The target was a transcriptional regulator from Azospirillum sp., possibly a single domain of it: MKDEALSMAISKAGGVTRLAEALGITTEAVYQWERCPQRRVLAVVAATGGKVKAYQLRPDLYPAPAPRKRRAPLDTPKQQSAQP

The starting binder was a 125-residue nanobody: QVQLQESGGGLVQAGGSLRLSCAASGGTESVPIYGWFRQAPGKEREFVAASFWGGMITYYADSVRGRFTISRDNAKNTVYLEMNSLKPEDTAVYYCAAFQTKYFLKPEGEDEDFWGQGTQVTVSS

The target site was largely helical, taking in Glu21 to Gly24 and a stretch from Arg39 to Lys51, where small alanines lie among leucine and charged residues. Numbering is sequential along each chain, with no antibody scheme applied. Every structure and binding outcome here was computed, and nothing was measured. Each candidate was made from the baseline, the best design up to that point.

## Candidate 1: A50F

A50F put an aromatic ring in CDR2. The starting design had no reliable pose, so Ala50 had no assignable contacts. The mutation was predicted to be harmful. The pose remained uncertain, leaving no structural explanation.

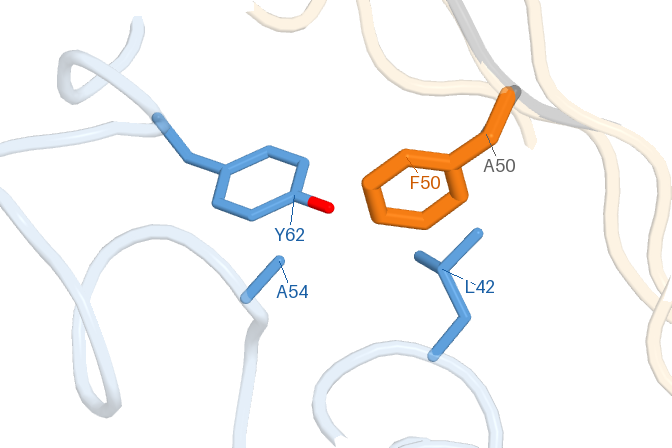
A50F near target Leu42, Ala54 and Tyr62, with the old binder overlaid on the new pose; close-ups show old side chains gray, new ones orange and target residues blue. These views use one predicted model apiece and draw its polar contacts as dashes; only those that persist from model to model count as bonds in the text.

## Candidate 2: A50P

The same alanine became proline, which restricts the backbone. This candidate was predicted to bind worse, again without a trustworthy pose to show why.

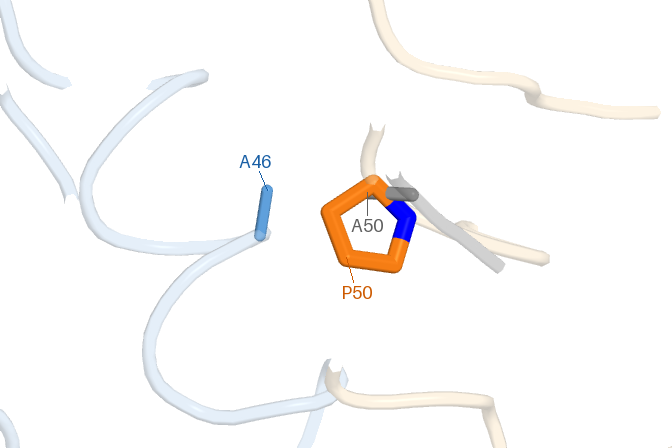
A50P beside target Ala46.

## Candidate 3: E108G

E108G removed an acidic CDR3 side chain whose partners, if any, were unknown. Predicted binding was worse. The complex was still too uncertain to interpret, and the starting design remained the baseline.

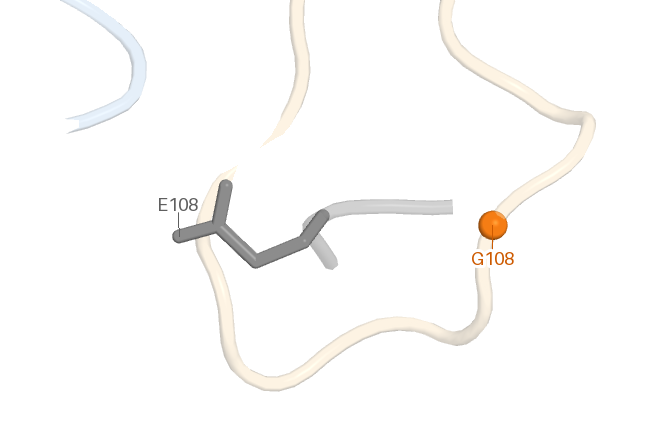
E108G, with the old binder overlaid and no target residue close enough to draw.

## Candidate 4: P32Y

In CDR1, Pro32, also without assignable contacts, became tyrosine. The mutation was predicted to be helpful and entered the baseline. A credible pose emerged, with Tyr32 resting against target Leu23 and hydrogen bonding to Arg40. A hydrophobic ring with a polar tip probably suited these mixed surroundings.

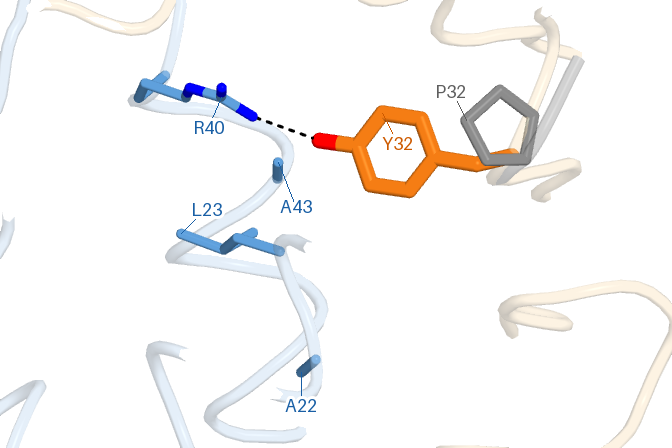
P32Y among target Ala22, Leu23, Arg40 and Ala43.

## Candidate 5: Y59R

Tyr59 in CDR2 lay against target Ala46 and Ala47. With Y59R, the nanobody was predicted to bind far better, and the mutation was kept. Arg59 still packed against Ala47 and also hydrogen bonded to its backbone. Backbone carbonyls are often exposed at a helix end, which may have suited a long, positively charged donor. Elsewhere, binder Trp53 gained a hydrogen bond to the backbone of target Glu21, and binder Asp111 formed a backbone-to-backbone bond with target Arg39.

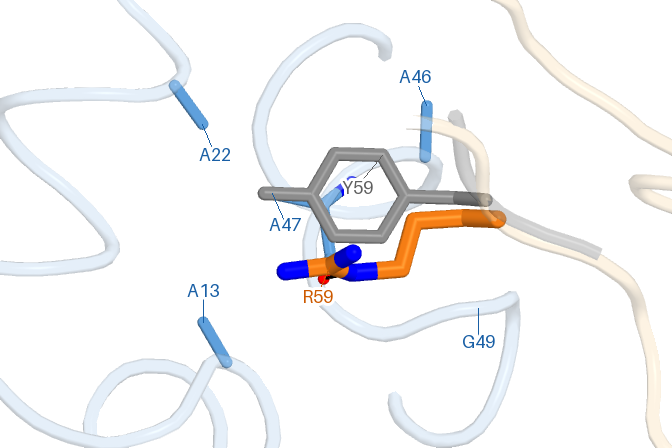
Y59R with target Ala13, Ala22, Ala46, Ala47 and Gly49.

## Candidate 6: K106R/D111T/F114W

Of these CDR3 residues, Lys106 grazed target Ile25 and Ala29, and Phe114 made no consistent contact. Asp111 had its backbone bond to target Arg39, plus packing and a salt bridge with Arg40. The combination was predicted to bind worse. Thr111 only brushed Arg39, while Arg106 and Trp114 had no lasting partners. Losing the aspartate's contacts with nothing in return may have mattered, but no mutation was tested alone.

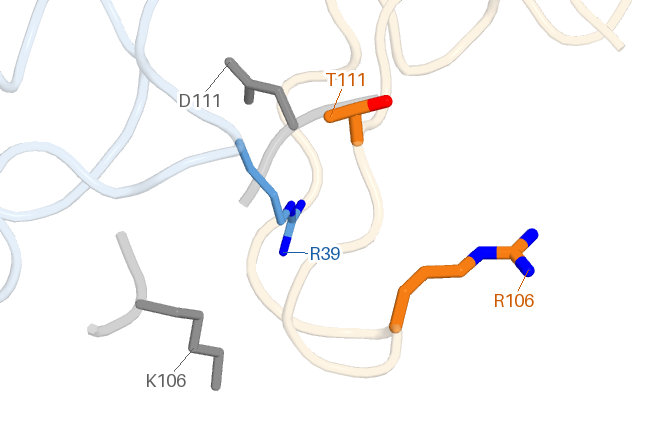
D111T and K106R with target Arg39, the old binder overlaid.

## Candidate 7: F99W/L105W/E110Q

Also in CDR3, Phe99 covered target Leu42 and Ala43, Leu105 made a backbone-to-backbone hydrogen bond with target Gly24, and Glu110 leaned on target Arg39. Together the mutations were predicted to be very harmful. Trp99 retained only Leu42, Trp105 lost steady contact, and Gln110 scarcely reached Arg39. The larger rings may have fitted poorly, though all three positions lost something and the blame could not be divided.

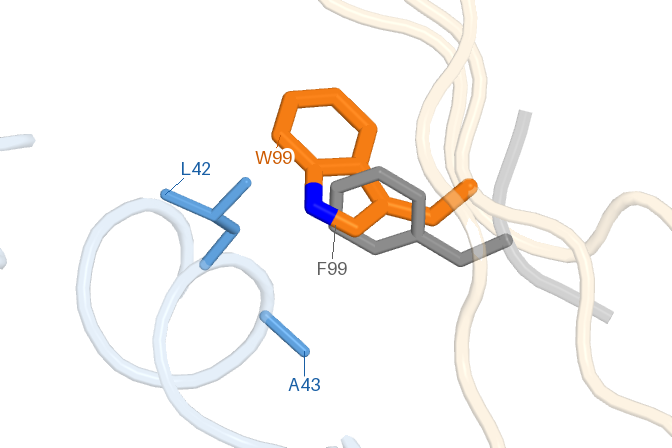
F99W against target Leu42 and Ala43.

## Candidate 8: F52L

Phe52 in CDR2 spanned target Ala22, Ala46 and Ala47. The leucine variant was predicted to bind far worse, and no longer had a reliable pose. Alanines leave a shallow hydrophobic surface, which a broad ring probably covered better than a smaller, branched side chain could.

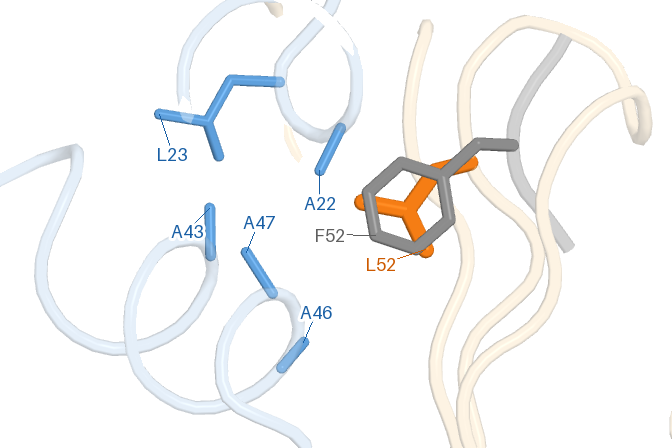
F52L with target Ala22, Leu23, Ala43, Ala46 and Ala47.

## Candidate 9: F104R

F104R replaced a CDR3 ring that sat against target Gly24. It was predicted to be harmless but no improvement, so the baseline stood. The pose moved and Arg104 found no regular partner, suggesting that the ring's contact had contributed little.

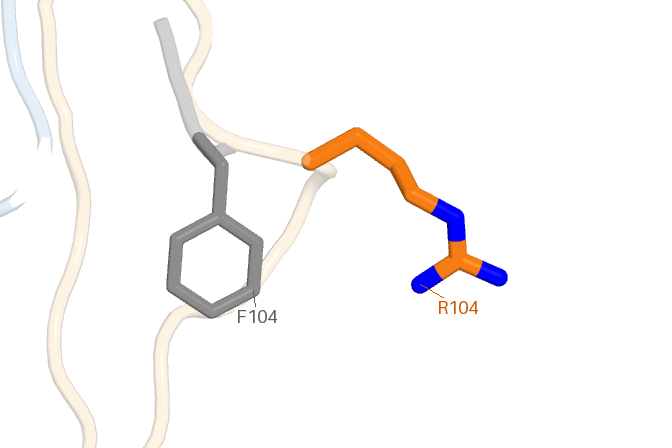
F104R, with the old binder overlaid and no target residue within drawing range.

## Candidate 10: T101S/D111E/D113P

In CDR3, Thr101 and Asp113 lightly touched target Arg40 and Leu42, respectively, while Asp111 engaged Arg39 and Arg40. This candidate was predicted to bind better and became the baseline. In a shifted pose, Pro113 packed against Leu42, Ser101 had no steady contact, and Glu111 just grazed Arg39. Binder Glu110 also lost its packing on that arginine.

A nonpolar ring plausibly suited the leucine better than a carboxylate had, but proline's share of the gain was not isolated. The Asp111 salt bridge was evidently dispensable in this combination.

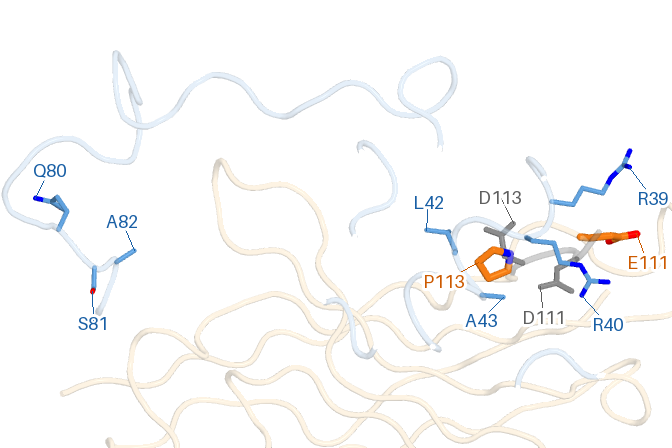
D111E and D113P with target Arg39, Arg40, Leu42, Ala43 and Gln80 to Ala82.

## Candidate 11: F99L

Phe99, still on target Leu42 and Ala43, became leucine. Binding was predicted to be worse. Leu99 kept both contacts, but the pose shifted and binder Trp53 lost its bond to the target Glu21 backbone. Given the earlier tryptophan variant too, phenylalanine's particular shape may have helped seat the nanobody.

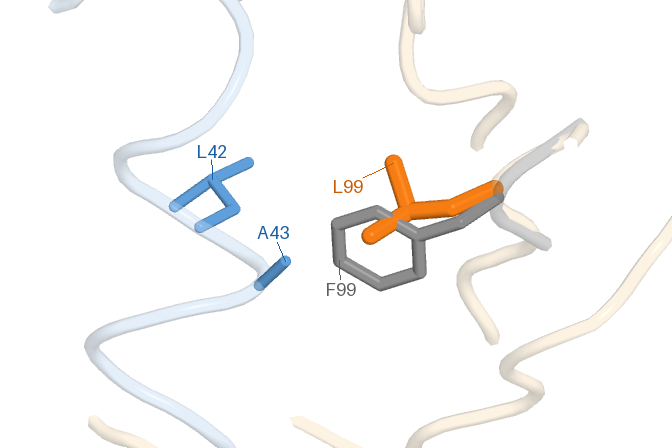
F99L beside target Leu42 and Ala43.

## Candidate 12: E110P

Glu110 in CDR3 by now had no persistent target contact. Proline there was predicted to be harmless, with no gain, and was not adopted. The pose shifted, but Pro110 likewise had no partner, consistent with a position that mattered little in this baseline.

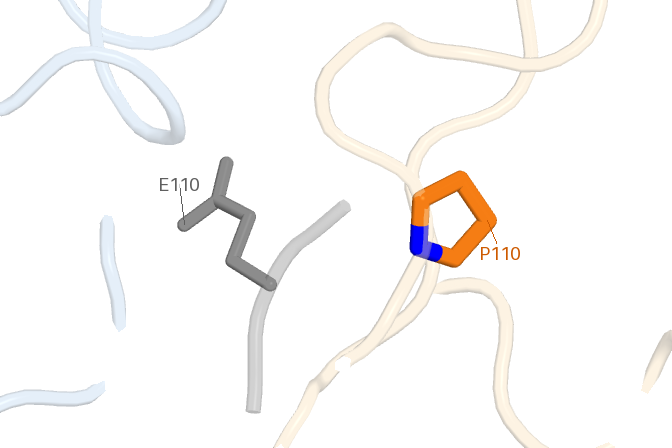
E110P, with the old binder overlaid and no target residue near enough to show.

## Candidate 13: G54S/G55T/E110P

This candidate combined E110P with mutations of two CDR2 glycines; none of the three original residues touched the target consistently. It was predicted to bind far worse. The replacements made no steady contacts either, but in the altered pose binder Trp53 lost its hydrogen bonds to the backbones of target Glu21 and Ala22 and its packing on Gly24. Binder Arg59 also approached the like-charged target Arg18. Since E110P alone had been neutral, suspicion fell on the glycine mutations.

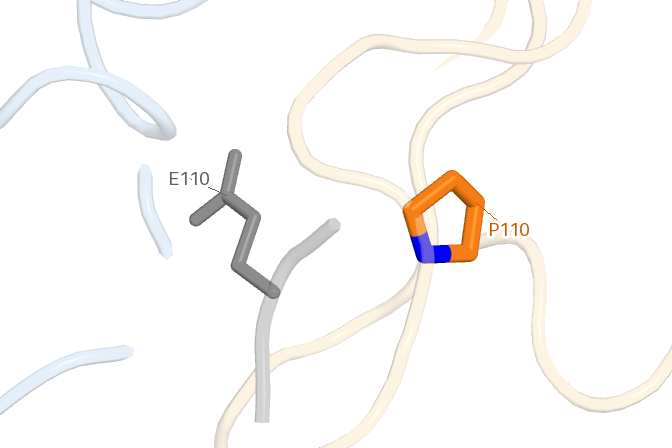
The E110P position in the triple mutant, with the old binder overlaid and no target residue close enough to draw.

## Candidate 14: G54S

Alone, G54S added a small side chain where glycine had no regular contact. The mutation was predicted to be harmful. Ser54 gained no partner and the pose moved. The contacts did not explain the loss, though the loop may have needed glycine's backbone freedom.

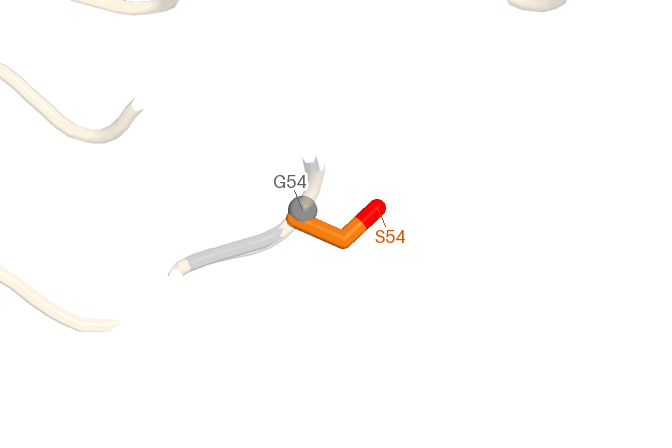
G54S, with no target residue in drawing range.

## Candidate 15: G55T

The neighboring Gly55, also without a steady partner, became threonine. This candidate was predicted to bind far worse. Thr55 packed against target Glu21, but the pose shifted and binder Trp53 lost the same three interactions as in the triple mutant. A branched residue probably distorted the turn presenting the tryptophan, and this mutation alone could account for much of that earlier loss.

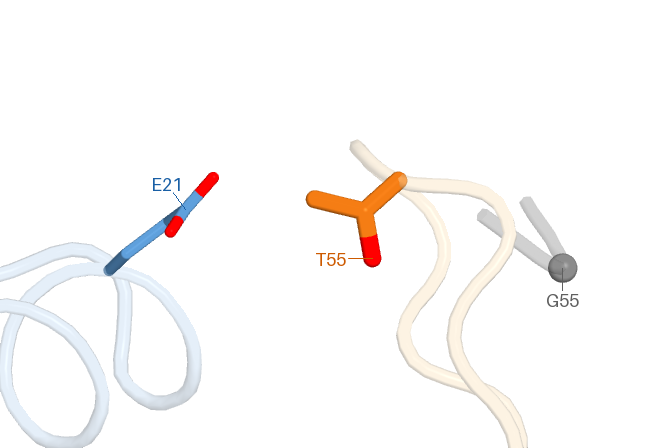
G55T next to target Glu21, the old binder overlaid.

## Candidate 16: R59S

R59S shortened the CDR2 side chain that packed against target Ala47 and bonded to its backbone. It was predicted to be very harmful. In a shifted pose, Ser59 hydrogen bonded instead to the backbones of target Ala46 and Gly49. Hydrogen bonding alone was apparently insufficient: arginine's reach and charge may explain its advantage over both serine and tyrosine.

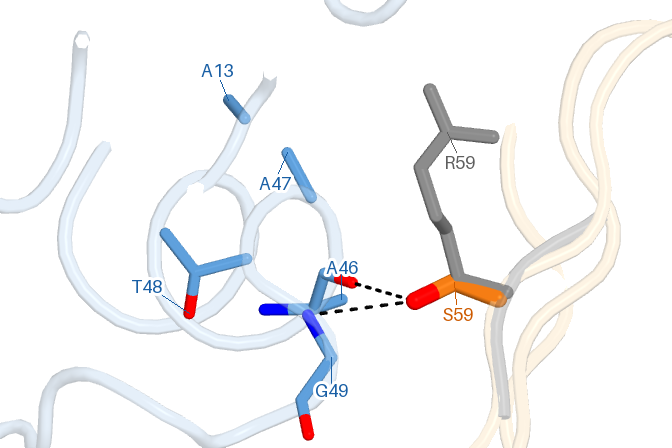
R59S with target Ala13 and Ala46 to Gly49.

## Candidate 17: W53I/I57R/E110I

In CDR2, Trp53 bonded to the backbones of target Glu21 and Ala22 and lay over Gly24, while Ile57 packed against Glu21 and Ala22. Glu110 had no steady partner. The triple mutant was predicted to bind worse. The pose changed, and none of the replacements held a contact. Isoleucine lacks tryptophan's hydrogen-bonding ring nitrogen, and arginine may have suited the packing site poorly, but their effects were not separated.

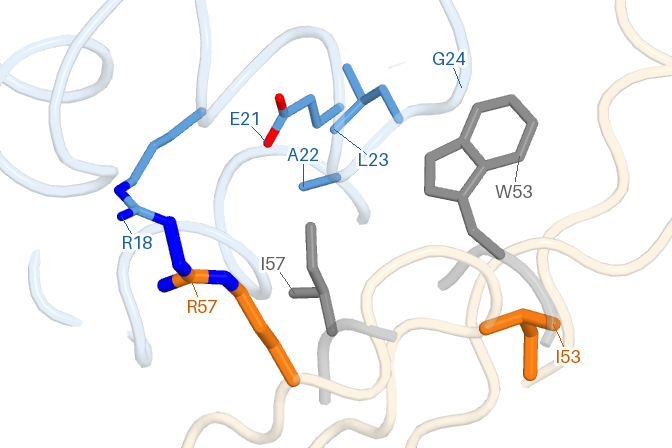
W53I and I57R with target Arg18 and Glu21 to Gly24.

## What the target wants

The best design was candidate 10, carrying P32Y/Y59R/T101S/D111E/D113P. It had a confidently modelled interface and was predicted to bind far better than the start.

Its sequence was: QVQLQESGGGLVQAGGSLRLSCAASGGTESVYIYGWFRQAPGKEREFVAASFWGGMITRYADSVRGRFTISRDNAKNTVYLEMNSLKPEDTAVYYCAAFQSKYFLKPEGEEEPFWGQGTQVTVSS

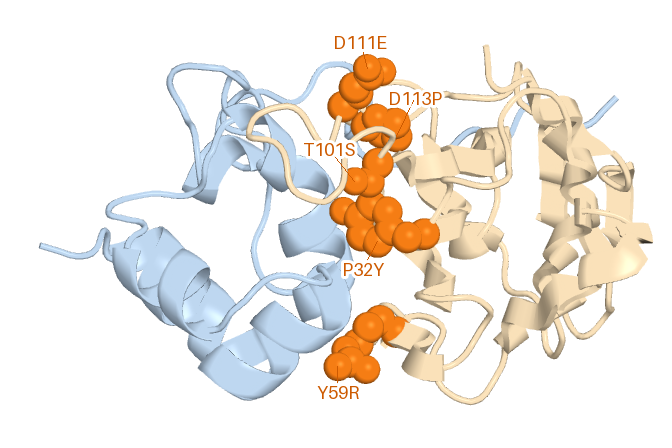
The final complex, with the target pale blue, the binder pale orange and side chains that differ from the start as orange spheres.

The predictions favored rings over the target's shallow hydrophobic surface: binder Phe52 across Ala22, Ala46 and Ala47, Phe99 on Leu42 and Ala43, and Tyr32 against Leu23. They also favored side chains that both packed and donated hydrogen bonds to the target backbone, with binder Arg59 at Ala47 and Trp53 at Glu21 and Ala22. Binder Ile57 and Pro113 added nonpolar packing, though neither was tested alone.

Other contacts came from binder Ile33 on target Ala43 and binder Glu108 on target Arg39. In the framework, Phe47 covered target Ala46, Gly49 and Gly50, Glu44 met target Pro65, and Asp62 formed a salt bridge with target Lys51, which also lay near the binder's like-charged Arg65.

The predictions argued against shrinking binder Phe52, Phe99 or Arg59, and against replacing Gly54 or Gly55, which seemed to support Trp53 without steadily touching the target. Positions 104 and 110 each tolerated a substitution. Overall, the models favored keeping the CDR2 loop seated over gaining a contact that displaced it.